# Substitutions in a minibinder against a HotDog ACOT-type domain-containing protein

Target sequence: MGAISDETGKEQRKAMKKVEDSRTEQVYVIRSQHINPQGRLFGGYLMQWIDEMAGIVSRRHCGKMVTTASIDNLNFKAGAYQNDMVVLVGRMTYVGRTSMEVRVDTYVEDYRGNRRSINRAYLVMVAVDEEGIPVEVPGLLMETEAEHAEWAGGEKRYLLRKQRRAEGY

Starting binder: MDFKIIAENEYPNFLTEEEVEELAEEVQEALNEHADEESGVFEIEKDGYVYSFNFSLYEYNGQPVAVVTAFKESLEDYERSR

Here is the predicted structure of the unmutated complex.
């Protein structure tokens, strides 16, 4: 994002934030209340934690209240068991005017410290004011090749979501 | 299809550039098996190790691209945790 001039001739720069500035990692230890009768983590806890992670990352990016607009790709490939740790890593991938896309990677970490991937989800978060009206968010500075690729992917996902709404999905 | 593979480092147990290159054929095969997905996970077993991947697939300017994060675990450890 470049500089924005107002009508008085004063130049205002739109805030830009690095992906790393809001990147967040959280770890949950799986305990007996988290497991189903087969001894595996209930998917409901995992979905809640993923949504909460996206909220944290997007709030850190924009400094505003946020709400979840969509969640893509909740397909948990591997189980997690009591005394495993669930690791969530959230990062910004794309921003629109008032919207933010957050990627949340989920891993299971065992007591030896080995990690296994169980999900990668993309969530769209919208910044809102105290009345629930969407507000503008800072731009995103990409520093790595992966971050640039994620931006390109995020733009494509944004266009696909827009197309789906136009077609009545 | 040949994906341009972009590997992200995540702590702990991330793969080196050399390990990514050594697995390139197996990773390409796995990515092609998942080519209709926007993102997901897969595992590769090779030479006594299990490699666990998160991936995201894109098309940019006619080139398929994959952004992956990977972890490595010995097969012995993998089997003990099952």
């Amino acid at each position: 994002m470049g500089a924005i001039s107002d009508e008085t001739g004063k130049e205002q720069r739109k805030a830009m934030k690095k992906v790393e500035d809001s990147r967040t990692e959280q770890v949950y230890v799986i305990r007996s209340q988290h497991i189903n009768p087969q001894g595996r983590l209930f998917g409901g806890y995992l979905m809640q934690w993923i949504d909460e992670m996206a909220g944290i990352v997007s709030r850190r990016h924009c400094g505003k209240m946020v709400t979840t607009a969509s969640i893509d790709n909740l397909n948990f490939k591997a189980g997690a068991y009591q005394n495993d740790m669930v690791v969530l890593v959230g990062r910004m991938t794309y921003v629109g005017r008032t919207s933010m896309e957050v990627r949340v990677d989920t891993y299971v970490e065992d007591y030896r410290g080995n990690r296994r991937s169980i999900n990668r989800a993309y969530l769209v978060m919208v910044a809102v004011d105290e009345e629930g009206i969407p507000v503008e968010v800072p731009g995103l500075l990409m520093e790595t090749e992966a971050e640039h690729a994620e931006w390109a992917g995020g733009e494509k996902r944004y266009l696909l979501r827009k197309q789906r709404r136009a077609e009545g999905y | 299809m040949d994906f341009k593979i972009i590997a992200e480092n995540e702590y702990p147990n991330f793969l080196t550039e050399e390990e990514v290159e050594e697995l390139a054929e197996e990773v390409q095969e796995a990515l092609n098996e998942h080519a209709d997905e926007e993102s997901g996970v897969f595992e590769i077993e090779k030479d006594g190790y299990v490699y666990s991947f998160n991936f995201s697939l894109y098309e940019y300017n006619g080139q398929p691209v994959a952004v992956v994060t990977a972890f490595k675990e010995s097969l012995e450890d993998y089997e003990r945790s099952r």

All structures and outcomes below came from computational prediction, and none was confirmed by experiment.

## Trial 1: V65M/V67Y/F71V/S81Y

The starting binder served as the first reference. On its fourth strand, V65 grazed target A149, the V67 backbone hydrogen-bonded to R120, and F71 lay against Y107 and R115. Its helical S81 hydrogen-bonded to target R116.

The variant ranked far lower and could not be placed reliably on the target. Crowding at binder position 67 or lost aromatic packing at 71 may have contributed.

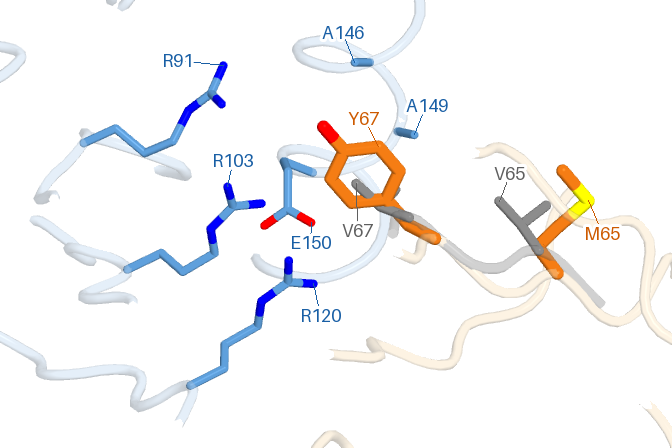
V67Y and V65M near target R120, A146 and A149, with old side chains gray, new ones orange and target residues blue. Here and below, any dashes link polar atoms that lie close in one sampled model; the discussion ignores those that don't recur across predictions.

## Trial 2: Y11R/F53M/Y58M

The backbone of binder loop residue Y11 hydrogen-bonded to target R115. On the third strand, F53 brushed target S117, while Y58 hydrogen-bonded to Y122 and E150 and touched G153.

Predicted binding was far better, and this design became the reference. R11 and M53 kept the old contacts. M58 gave up the hydrogen bonds and nestled against target A149, E150 and G153, while binder Y60 gained H148 and A149, and binder E38 reached R157. Removing a bulky ring may have let the sheet settle against the target helix, though no substitution was isolated.

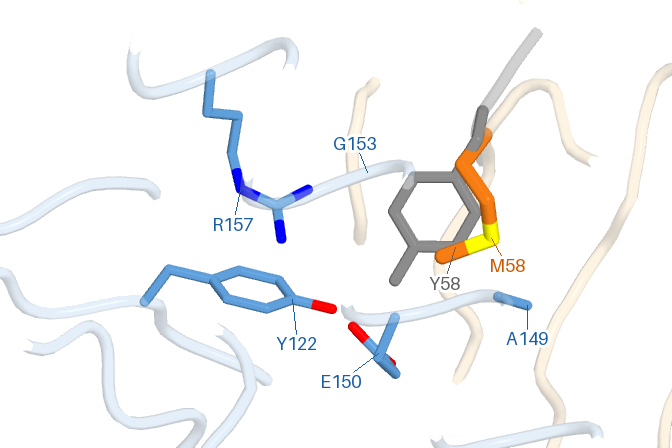
Y58M beside target Y122, A149, E150, G153 and R157.

## Trial 3: K4R/V41Y/Y60F/V67M

Binder K4 formed a salt bridge with target E145, and V41, on the second strand, fitted against K77 and S117 through N119. Y60 covered target H148, A149 and A152, and V67 bonded to R120.

This combination ranked far lower, with no dependable binding geometry. Larger side chains at 41 and 67 might have obstructed the fit.

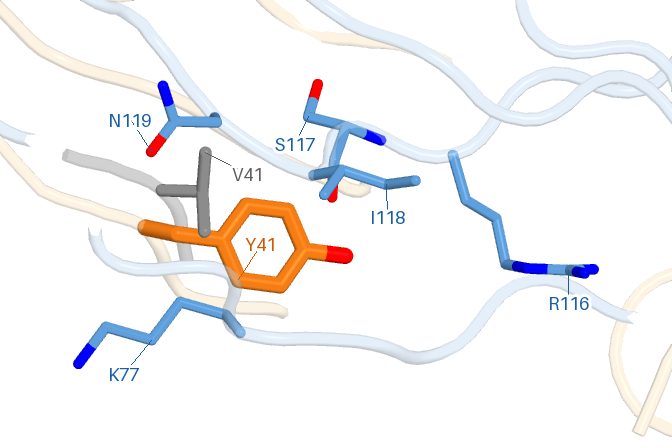
V41Y, overlaid on the earlier pose, near target K77, S117 and I118.

## Trial 4: I6K/S39Q/Y60F/V67Y

On the binder's first strand, I6 rested against target E145 and A146. S39 hydrogen-bonded to target N73 and R120, Y60 lay along the target helix, and V67 held R120.

Binding was predicted to be far worse, and no convincing complex emerged. Lysine may have suited the packing site poorly, or glutamine and tyrosine may have needed too much room.

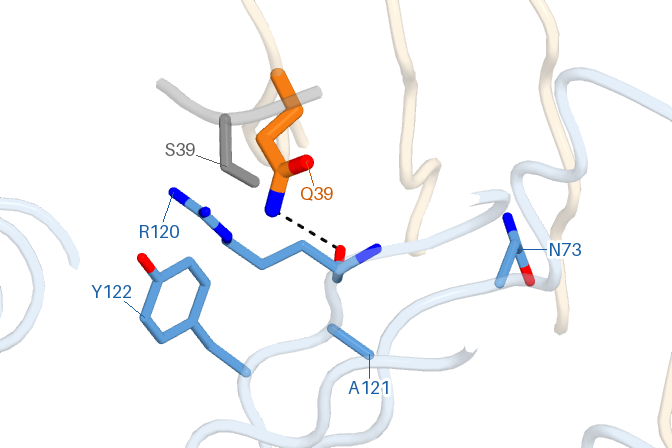
S39Q beside target N73, R120 and Y122.

## Trial 5: E8Q/F14Y/D77E

Binder loop residue E8 formed salt bridges with target R91, R103 and R120, but also sat near acidic D105 and E150. F14 had no lasting contact, and helical D77 engaged target R112 and N114.

The ranking hardly moved, so the reference stayed. Q8 hydrogen-bonded to target R103, Y14 remained unengaged, and E77 kept both partners. Relief from repulsion plausibly offset the lost salt bridges.

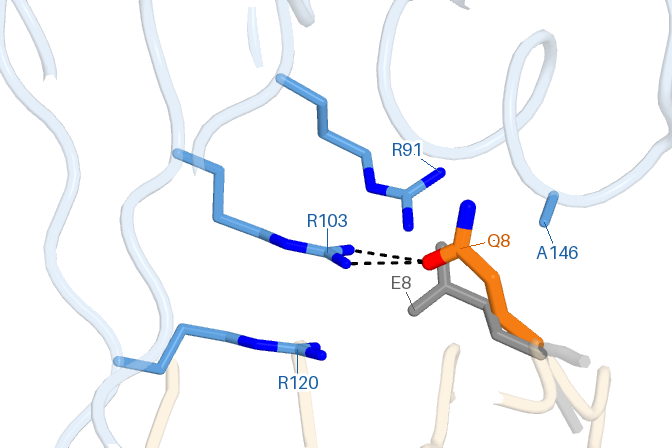
E8Q among target R91, R103, R120 and A146.

## Trial 6: V41E/F71S/D77L/R82V

Binder V41 and F71 supplied packing around target I118 and Y107, respectively. D77 paired with target R112 and N114, while R82 had no regular partner.

The design ranked lower. E41 lost target K77 and N119, S71 only skimmed R115, and L77 lost the salt bridge and hydrogen bond. Each probably matched its site less well, but their shares could not be separated.

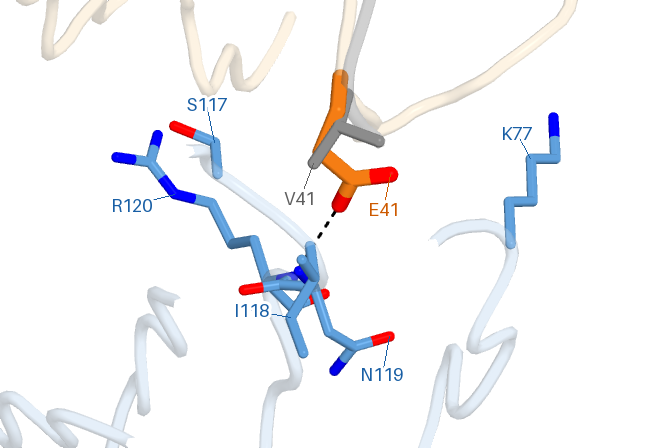
V41E near target K77, S117, I118 and N119.

## Trial 7: E8K/S56D/Y60N

Binder E8 faced three target arginines. On the third strand, S56 hydrogen-bonded to target R120 and Y122, and Y60 covered the helix.

Predicted binding fell sharply, leaving the pose uncertain. Lysine among arginines, aspartate near target E150, and loss of the ring at 60 were all plausible causes.

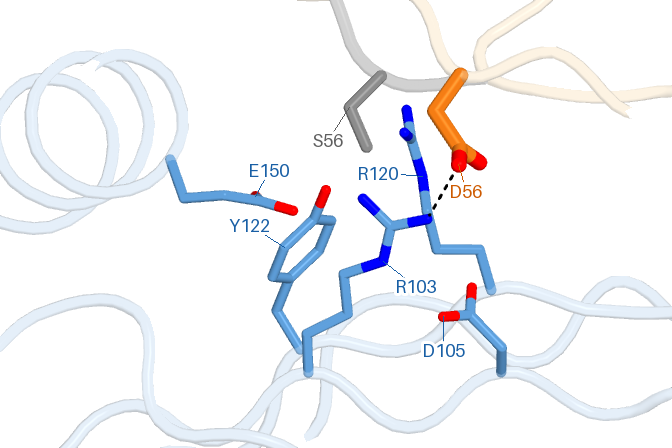
S56D near target D105, R120, Y122 and E150.

## Trial 8: E10Q/V41W/Y78N

In the binder loop, E10 formed salt bridges with target R23 and R91. V41 sat against target K77 and S117 through N119, and helical Y78 grazed R116.

This variant was predicted to bind worse. Q10 traded both bridges for a hydrogen bond to target Y107. W41 gained target A78 and a bond to the I118 backbone but lost K77 and N119, and N78 disengaged. The new contacts apparently did not repay the losses.

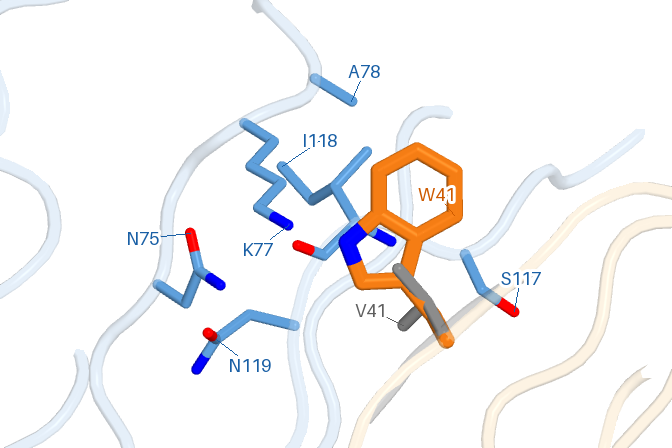
V41W beside target K77, A78, S117 and I118.

## Trial 9: E8S/N54S/S56T/Y60L

Binder E8 bridged the target arginines. Along the third strand, N54 contacted target S117 and R120, S56 bonded to R120 and Y122, and Y60 covered H148, A149 and A152.

The result ranked far lower. S54 and T56 kept their partners, but S8 held only a hydrogen bond to target R103, and L60 lost H148. The binder loop also released target R115. Since Q8 had been tolerated, lost charge alone seemed an insufficient explanation; shorter reach at 8 and 60 may have mattered.

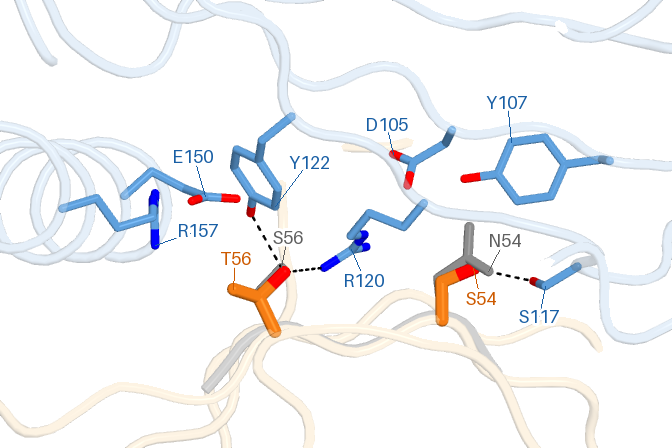
N54S and S56T near target S117, R120 and Y122.

## Trial 10: I6E/E43D/V67A

Binder I6 touched target E145 and A146, second-strand E43 brushed R116, and V67 bonded to R120.

Far worse binding was predicted, without a trustworthy pose. Glutamate at 6 could have repelled target E145. Alanine can still make a backbone bond, so any cost at 67 more likely involved packing or strand stability.

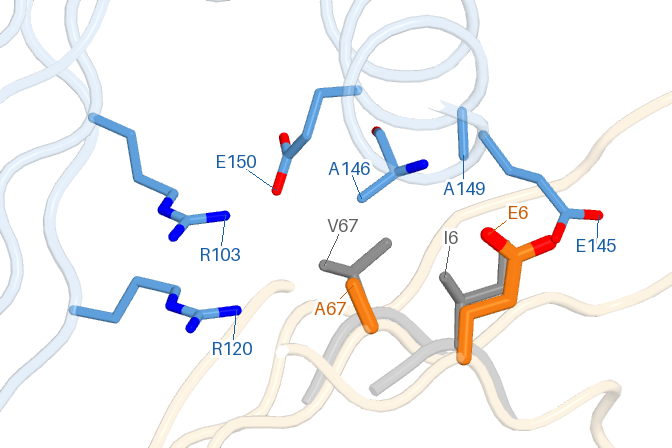
I6E and V67A, overlaid on the earlier pose, near target R120, E145 and A146.

## Trial 11: I6D/M58L/V67K/S81K

Binder I6 and M58 leaned on the target helix, while V67 and S81 hydrogen-bonded to target R120 and R116, respectively.

The variant dropped far below the reference, and its placement was unresolved. Three new charges would each have approached a like charge on the target, making repulsion a reasonable suspect.

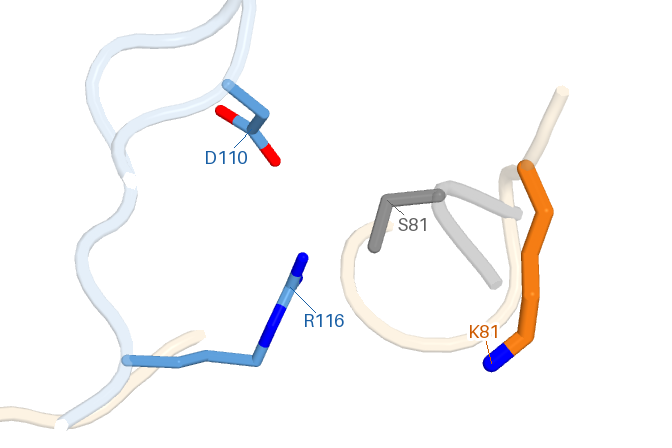
S81K, overlaid on the earlier pose, near target D110 and R116.

## Trial 12: E10D/R11T/N54A/E73M

Binder E10 paired with target R23 and R91, the R11 backbone bonded to R115, and N54 contacted S117 and R120. Fourth-strand E73 touched target N114 and bridged to R116, close to acidic D110.

This design ranked higher and became the reference. D10 kept both salt bridges, and its backbone and T11 each added a hydrogen bond to target R23. Binder F14 now reached target Y107, A54 made only light contact, and M73 lay against N114 and R116. A better-seated loop and less repulsion from target D110 were possible reasons.

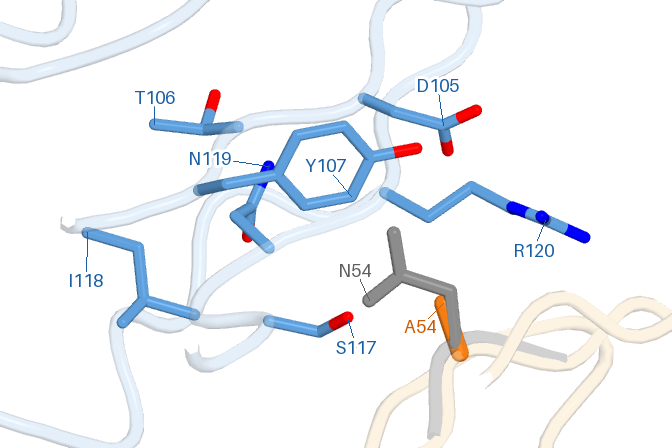
N54A near target Y107, S117 and R120.

## Trial 13: K4R/Q28N/F71L

Binder K4 paired with target E145, helical Q28 had no persistent contact, and F71 touched Y107, R115 and R116.

Predicted binding was essentially unchanged, and the reference was retained. R4 preserved the salt bridge, and L71 still met target Y107 and R115, suggesting that a sizeable nonpolar side chain could replace the ring.

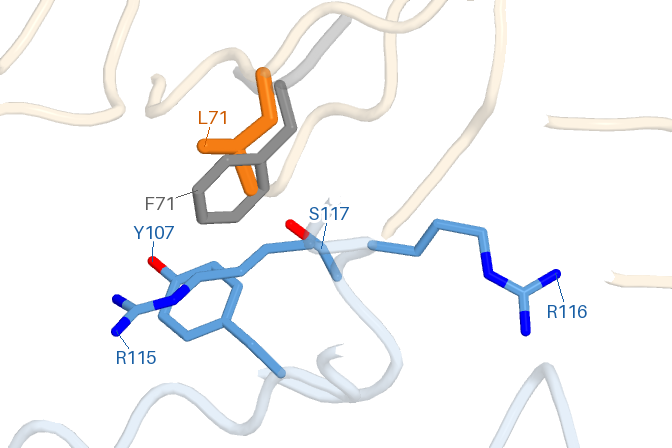
F71L beside target Y107, R115 and R116.

## Trial 14: I44V/M53F/M58A

Binder I44 lacked a stable target contact, M53 grazed target S117, and M58 lay against A149, E150 and G153.

The variant ranked about level and was not carried forward. A58 scarcely reached the helix, but binder S56 and V67 picked up target E150. Neither methionine appeared essential, so the gain in trial 2 may have owed more to removing a tyrosine.

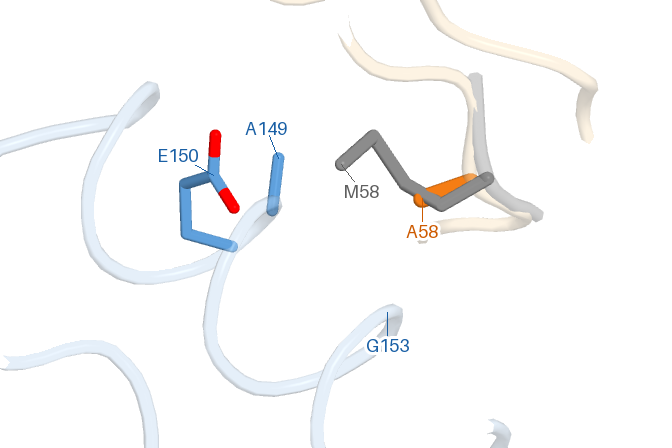
M58A opposite target A149, E150 and G153.

## Trial 15: K4A/I6V/D10N/M58I

Binder K4 bridged to target E145, and D10 to R23 and R91. I6 and M58 both rested on the target helix.

Here the prediction was worse binding. V6 and I58 maintained their packing, with I58 adding target A152, but A4 and N10 lost the salt bridges, and binder T11 and F14 lost their contacts. Those losses probably outweighed a new bridge from binder E59 to target K156.

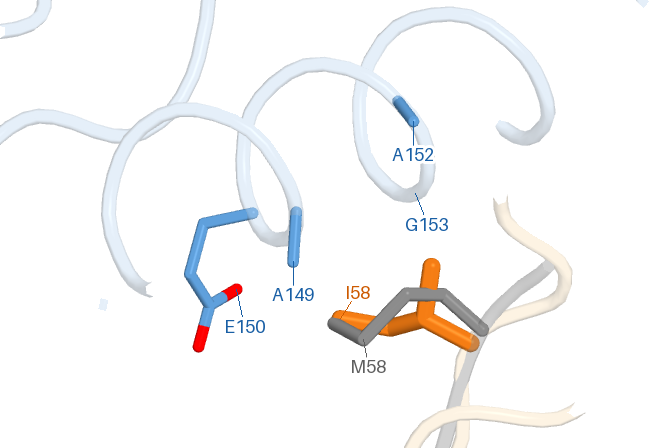
M58I against target A149, E150, A152 and G153.

## Trial 16: I6S/Y60R/V67K/R80E

Binder I6 and Y60 contacted the target helix, V67 bonded to R120, and helical R80 sat beside the target's like-charged R112.

The design ranked far lower. It adopted a different pose, with S6 and R60 disengaged, K67 against target F42 and Y45, and E80 against R161. Making the packing face polar likely disfavored the original site.

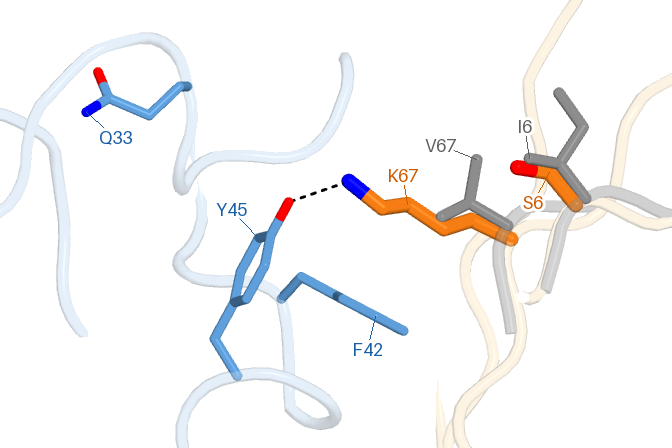
V67K and I6S, with the old binder overlaid on the new pose, and target Q33, F42 and Y45.

## The final design

The best design came from trial 12 and was predicted to bind far better than the start. It carried E10D/Y11T/F53M/N54A/Y58M/E73M.

Final sequence: MDFKIIAENDTPNFLTEEEVEELAEEVQEALNEHADEESGVFEIEKDGYVYSMAFSLMEYNGQPVAVVTAFKMSLEDYERSR

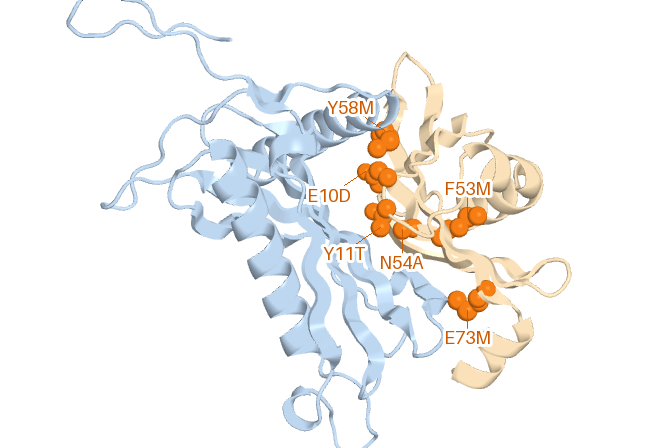
The final complex, with the target pale blue, the binder pale orange and side chains that differ from the start as orange spheres.

## What this target wants from a binder

The predictions favored uncharged packing against the target helix from E145 to G153, supplied by binder I6, Y60 and methionine or alanine at 58. Every large drop involved changing Y60 or V67, although always alongside other substitutions.

Around that patch, they favored a positive residue at binder position 4 for target E145 and an acid at 10 for R23 and R91. Glutamate or glutamine suited position 8, while small polar S39, S56 and T69 surrounded target R120. Compact V41, phenylalanine or leucine at 71, M73 and an acid at 77 completed the preferred binder surface.

The combinations to avoid, by these predictions, put charge at binder positions 6, 60 or 67, added bulk at 41 or 67, placed lysine among the target's arginines, or neutralized position 10.